The target was a heme-degrading domain-containing protein from Saccharospirillaceae, possibly a single domain of a longer chain. Its site combined helices and loops bearing aromatic and basic side chains with a largely hydrophobic strand.

Target sequence: MNPDIVSLDTLLKQESDLQFTQFDHTTGWALGELLHQRALQKQVALVIEVFAFQQVIYRVATAGAQPEQHHWVERKRASVLRFGHSTYFLGQSHAARGKVFEEKDYIDARVYAGHGGGFPLRLRNMGVIGAVTVSGLPQEEDHQWVVDALTTLLG

Starting 66-residue minibinder: HIETYLDDDDLIVFIHAERLVTQAVVDRIARAYKAEQRAKGRPGWVDVYVKLPNGFNLAKILEPDQ

Predicted complex (target, then binder):
């Protein structure tokens, strides 16, 4: 039995609430450092990336991270940059339709992923400028790690 | 340039905008597609994804009527 499915409205509200008024390379670095230091403190094997303005600002893998997790990060990033929503939302919204995100005709599953852990870096009134992405935990936890870090940074 | 995909009753629209537009404009576009789908008897999802000329993107997803 699947655990309780998070509401699509909840996921959209996270994206609406967690927007930046300004974002530069220093902001992106601080976000990456926050995730990185939390992963070290909790001894979690994670690949972490902050990507904005068409470039990687921060990329790290903590002890125990696997090569495949780098591929997951890149696929999650691609989904955020194409579809403008968190990868958890993309997966869950398609599941709500009885579909699988990666199986859609317009989705190349080798390039995109609809599993939690990628989240849009959004400038208020401007749109999505990048993505913050993690991989290494169950998808719900990957998603929550990113949400928690953004909440702390923007709080 | 606009690409559309119909999946059962769901409409997916990709727009490569030639000018910067606001989220409010994207919302209006999504509602127009929704109204058009409703008129055609398709009560499904409408997903609108917009790539702006500066590389940013905007999106609006509207849930089924029922």
């Amino acid at each position: 039995m699947n655990p309780d499915i998070v509401s699509l409205d909840t996921l959209l509200k996270q994206e609406s609430d967690l927007q930046f008024t300004q974002f530069d390379h220093t902001t992106g670095w601080a976000l990456g450092e926050l995730l990185h230091q939390r992963a070290l403190q909790k001894q979690v094997a994670l690949v972490i990336e902050v990507f904005a303005f068409q470039q990687v600002i921060y990329r790290v893998a903590t002890a125990g991270a696997q090569p495949e997790q780098h591929h997951w990060v890149e696929r999650k990033r691609a989904s955020v940059l194409r579809f403008g929503h968190s990868t958890y939302f993309l997966g869950q919204s398609h599941a709500a339709r009885g579909k699988v995100f990666e199986e859609k005709d317009y989705i190349d599953a080798r390039v995109y992923a609809g599993h939690g852990g990628g989240f849009p870096l959004r400038l208020r009134n401007m749109g999505v400028i990048g993505a913050v992405t993690v991989s290494g935990l169950p998808q719900e936890e990957d998603h929550q790690w990113v949400v928690d870090a953004l909440t702390t940074l923007l709080g | 340039h606009i690409e559309t995909y119909l999946d059962d009753d769901d409409l997916i629209v990709f727009i490569h905008a030639e000018r910067l537009v606001t989220q409010a404009v994207v919302d209006r576009i999504a509602r127009a597609y929704k109204a058009e789908q409703r008129a055609k008897g398709r009560p499904g999802w409408v997903d609108v994804y917009v790539k702006l000329p500066n590389g940013f993107n905007l999106a609006k997803i509207l849930e089924p009527d029922q």

All structures and outcomes were computed, and no binder was made or assayed. Each variant was compared with the parent sequence, meaning the best design up to that point.

The first variant swapped F to Y at position 14, in binder strand 2, where the ring lay against target R82, F83 and Y106. This was predicted to diminish binding, and the swap was dropped. No reliable pose emerged, possibly because the added hydroxyl was hard to accommodate in a closely packed spot.

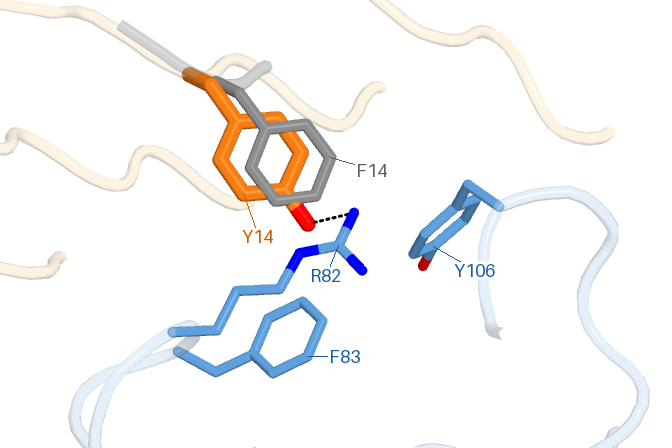
F to Y at position 14 beside target R82, F83 and Y106, with the old side chain gray, the new one orange and target residues blue. Throughout, dashed lines are the polar contacts of just the one model drawn; only those that persist from model to model count as bonds in the text.

A swap of T to I at position 4 altered a strand 1 residue with no persistent target contact. It was predicted to be beneficial and was carried forward. I4 also lacked steady contacts, so the interface did not explain the gain.

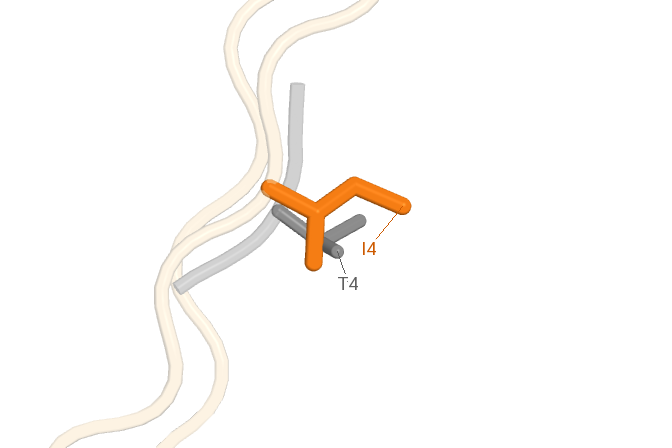
T to I at position 4, with no target residue near enough to draw.

The next variant combined Y to F at position 5, which rested on target Y106 from strand 1, with K to M at position 34, a helix residue without steady target contact. The pair was expected to enhance affinity, and both swaps entered the parent sequence. F5 stayed on Y106, M34 remained out of contact, and binder D10 gained a salt bridge to target R97. Neither swap could be credited alone.

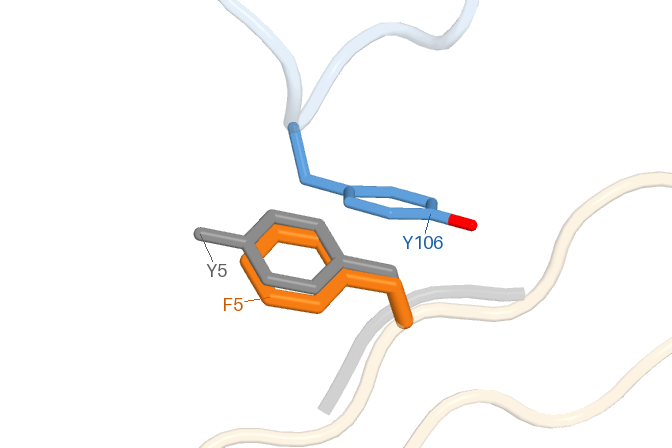
Y to F at position 5, with target Y106.

Swaps of D to N at position 7 and D to N at position 47 were made together. In strand 1, D7 had formed salt bridges with target K99 and K104 and a backbone hydrogen bond with K99; in strand 3, D47 had paired with target R97. The variant was predicted to be strongly deleterious and was discarded. Its placement was uncertain. Asparagine preserves aspartate's shape without its charge, suggesting that one or both charges mattered.

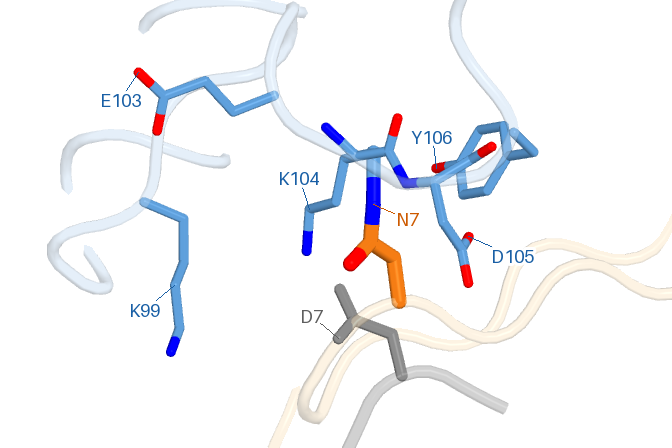
D to N at position 7, near target K99, K104 and Y106.

Another variant joined W to T at position 45 with F to R at position 56. The loop residue W45 had covered target L8, A96 and R97, while F56 in strand 4 had touched target M126 and I129. A large loss of affinity was expected, and the parent sequence stood. No dependable complex was modelled. Losing the broad indole or placing a charge against nonpolar residues could each have been responsible.

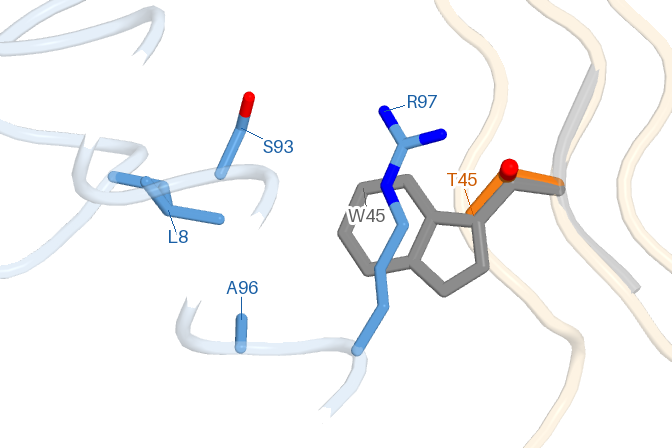
W to T at position 45, overlaid on the parent pose beside target L8, A96 and R97.

The swap of N to Q at position 57 lengthened a strand 4 residue that hydrogen-bonded to the target's L81 backbone and met target V128 through packing and a backbone-to-backbone hydrogen bond. It was predicted to be neutral and was not retained. Q57 kept the backbone bond to V128 but now packed against R82 and bonded to its backbone, apparently an even trade.

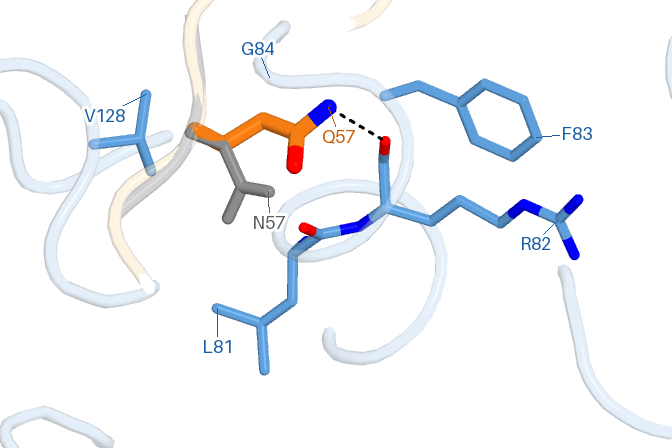
N to Q at position 57, with target L81, R82 and V128.

W to V at position 45 was then paired with I to N at position 61. W45 had contacted target L8, A96 and R97, and I61 in strand 4 had leaned on target F89. These swaps were predicted to diminish binding sharply and were rejected. V45 only grazed R97, while N61 traded its F89 contact for a hydrogen bond to target H85. Lost nonpolar packing probably outweighed both that bond and the separation of binder E63 from the similarly charged target D9.

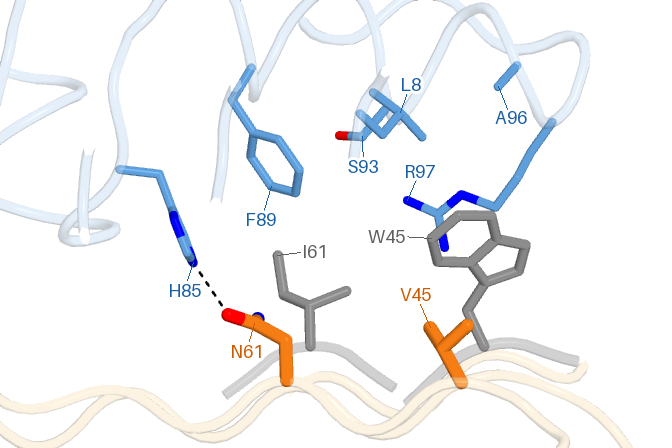
W to V at position 45 and I to N at position 61, with target L8, H85, F89, A96 and R97.

In strand 4, a swap of L to F at position 58 replaced a side chain that scarcely reached target M126 and G127. It was predicted to boost binding and joined the parent sequence. F58 packed against both residues, and binder F56 gained contact with target F53. The larger ring likely covered the flat surface left by a glycine better than leucine had.

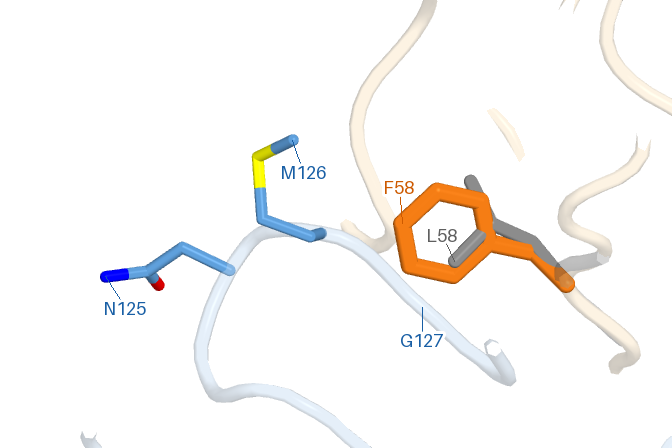
L to F at position 58, with target N125, M126 and G127.

One variant carried F to L at position 14, the contact with target R82, F83 and Y106, and D to L at position 47, the partner of target R97. It was expected to reduce affinity greatly and was set aside. The binder could not be placed with confidence. The loss of an aromatic ring, a salt bridge or both may have been the cause.

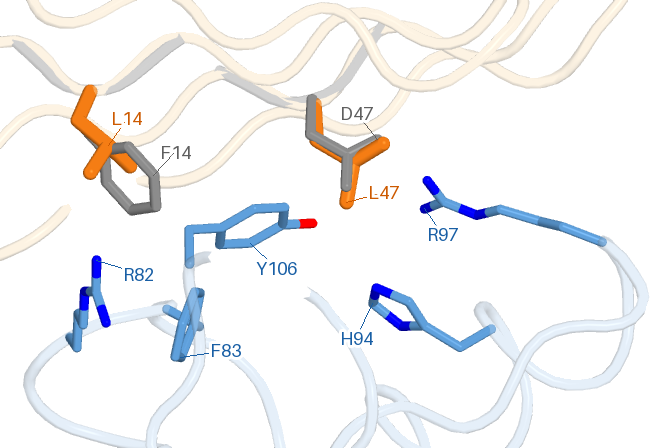
F to L at position 14 and D to L at position 47, overlaid on the parent pose near target R82, F83, R97 and Y106.

D to L at position 10 was combined with Y to A at position 49. From strand 2, D10 had bridged to target R97, and from strand 3, Y49 had rested on target F83. The prediction was strongly deleterious, so neither swap was kept. L10 packed on R97, but A49 merely brushed R82 and F83. Binder D9 picked up a salt bridge to R97, and new contacts reached target G84 and H85. However, the binder-to-target pairs D7–K99, F14–Y106 and W45–A96 were lost, suggesting a shift to a poorer fit.

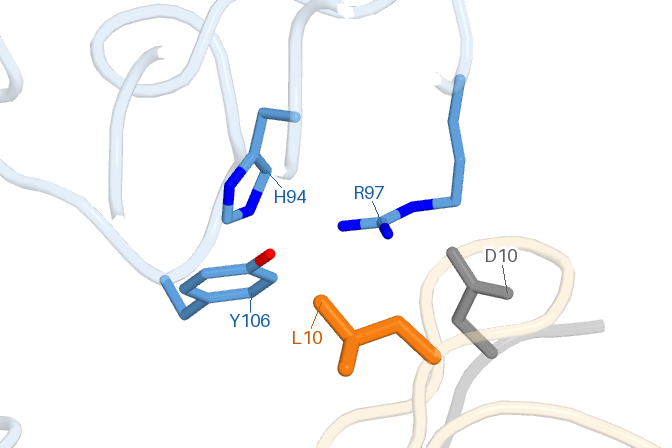
D to L at position 10, with target H94, R97 and Y106.

A swap of F to G at position 58 removed the ring lying on target M126 and G127. It was predicted to diminish binding severely, and F58 remained. G58 made no lasting contact, and binder N57 no longer packed on target V128. The order of glycine, leucine and phenylalanine suggested that this position rewarded nonpolar coverage, although glycine may also have loosened the strand.

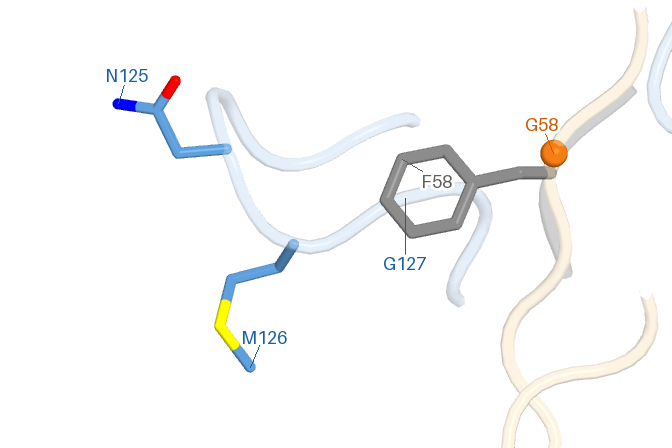
F to G at position 58, with target N125, M126 and G127.

The following variant introduced I to Y at position 12, a strand 2 contact with target Y106, and Y to Q at position 49, which had touched target F83. Affinity was expected to fall steeply, and the pair was dropped. No convincing pose was found. Crowding at Y106 and lost ring packing at F83 were both plausible causes.

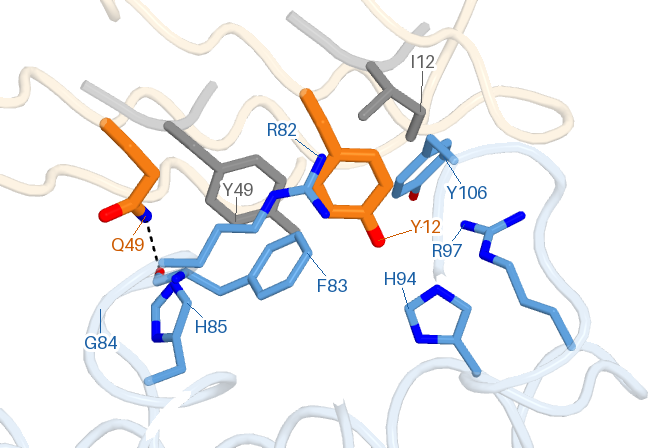
I to Y at position 12 and Y to Q at position 49, with target R82, F83 and Y106.

N to F at position 57 replaced the amide that bonded to the target's L81 backbone beside V128. This swap was predicted to be highly deleterious and was discarded. The binding mode was unresolved. Because glutamine had been tolerated, the position probably needed a hydrogen-bonding side chain or lacked room for a ring.

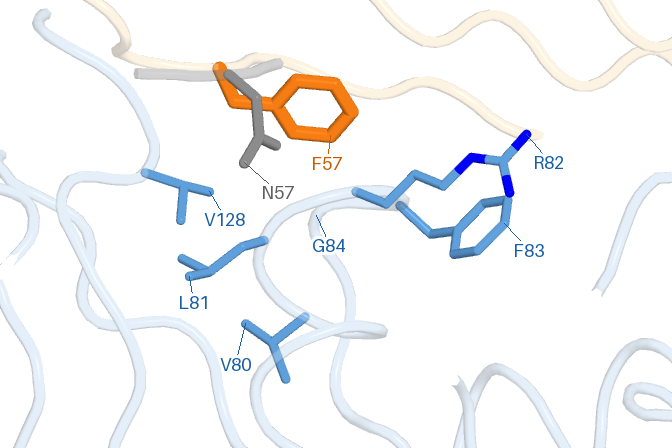
N to F at position 57, with target L81, R82 and V128.

A single swap of D to I at position 47 changed the salt-bridge partner of target R97. It was expected to reduce affinity substantially, and D47 stayed. No trustworthy pose resulted. All three uncharged replacements here had occurred in much poorer variants, consistent with a need for the carboxylate, though only isoleucine was examined alone.

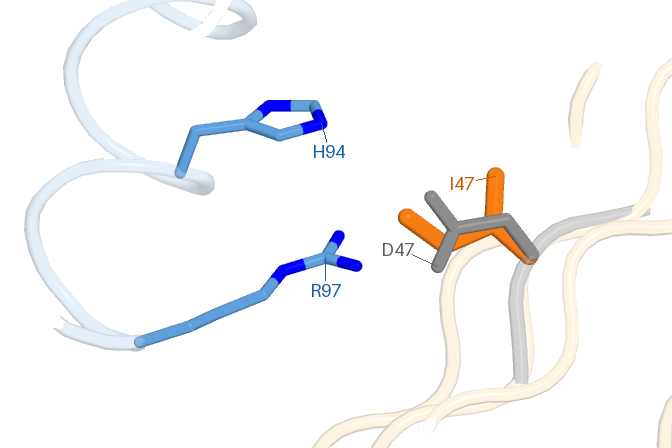
D to I at position 47, overlaid on the parent pose near target H94 and R97.

D to E at position 8 extended a loop residue paired with target K99. Binding was predicted to be essentially unchanged, and the parent sequence was kept. E8 preserved the salt bridge, and binder D10 also reached K99. The flexible lysine could presumably accommodate either length of acid.

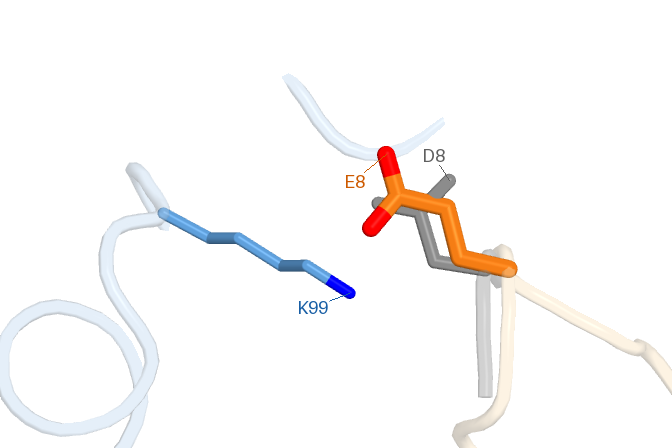
D to E at position 8, with target K99.

In strand 4, G to V at position 55 added a side chain where the binder had lightly touched target Q54. The swap was predicted to diminish binding markedly and was rejected. V55 only skimmed target V128 and I129, while binder K51 lost its hydrogen bond to the L81 backbone, F56 left F53, and N57 stopped packing on V128. The branched side chain probably disturbed the strand's close approach.

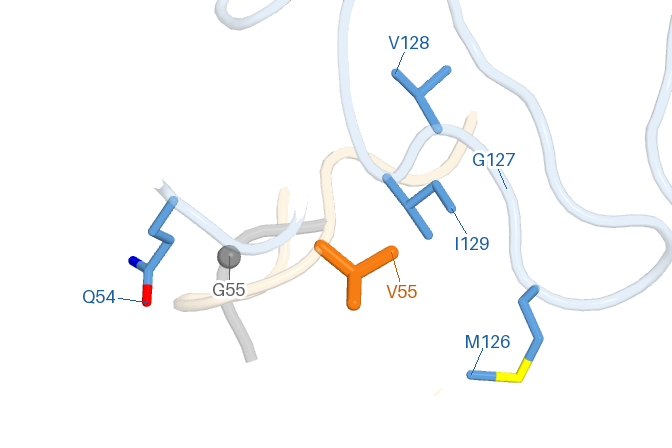
G to V at position 55, with target Q54, V128 and I129.

The best design overall carried I4, F5, M34 and F58. It had a confidently modelled interface and was predicted to bind far better than the starting design.

Final sequence: HIEIFLDDDDLIVFIHAERLVTQAVVDRIARAYMAEQRAKGRPGWVDVYVKLPNGFNFAKILEPDQ

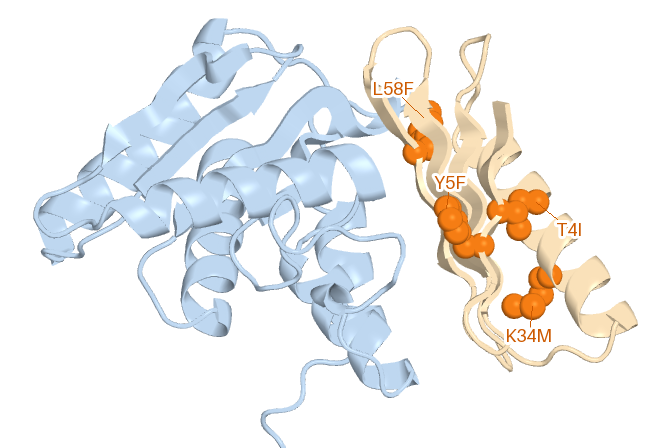
The final complex, with the target pale blue, the binder pale orange and side chains that differ from the start as orange spheres.

The predictions favored a close fit of binder strand 4 along target M126 to I129, with glycine at position 55, a hydrogen-bonding amide at 57 and a large aromatic ring at 58. They also favored phenylalanine at 14 against target R82, F83 and Y106, and an acid at 47 facing target R97. Binder acids at 7, 8 and 10 matched the basic patch of R97, K99 and K104, while F5, I12, W45, Y49, F56 and I61 supplied packing, although all of these except position 8 were changed only in pairs. The models argued against neutralizing the acids, shrinking the large hydrophobic side chains or making them polar, adding a hydroxyl at 14, and introducing valine at 55 or phenylalanine at 57.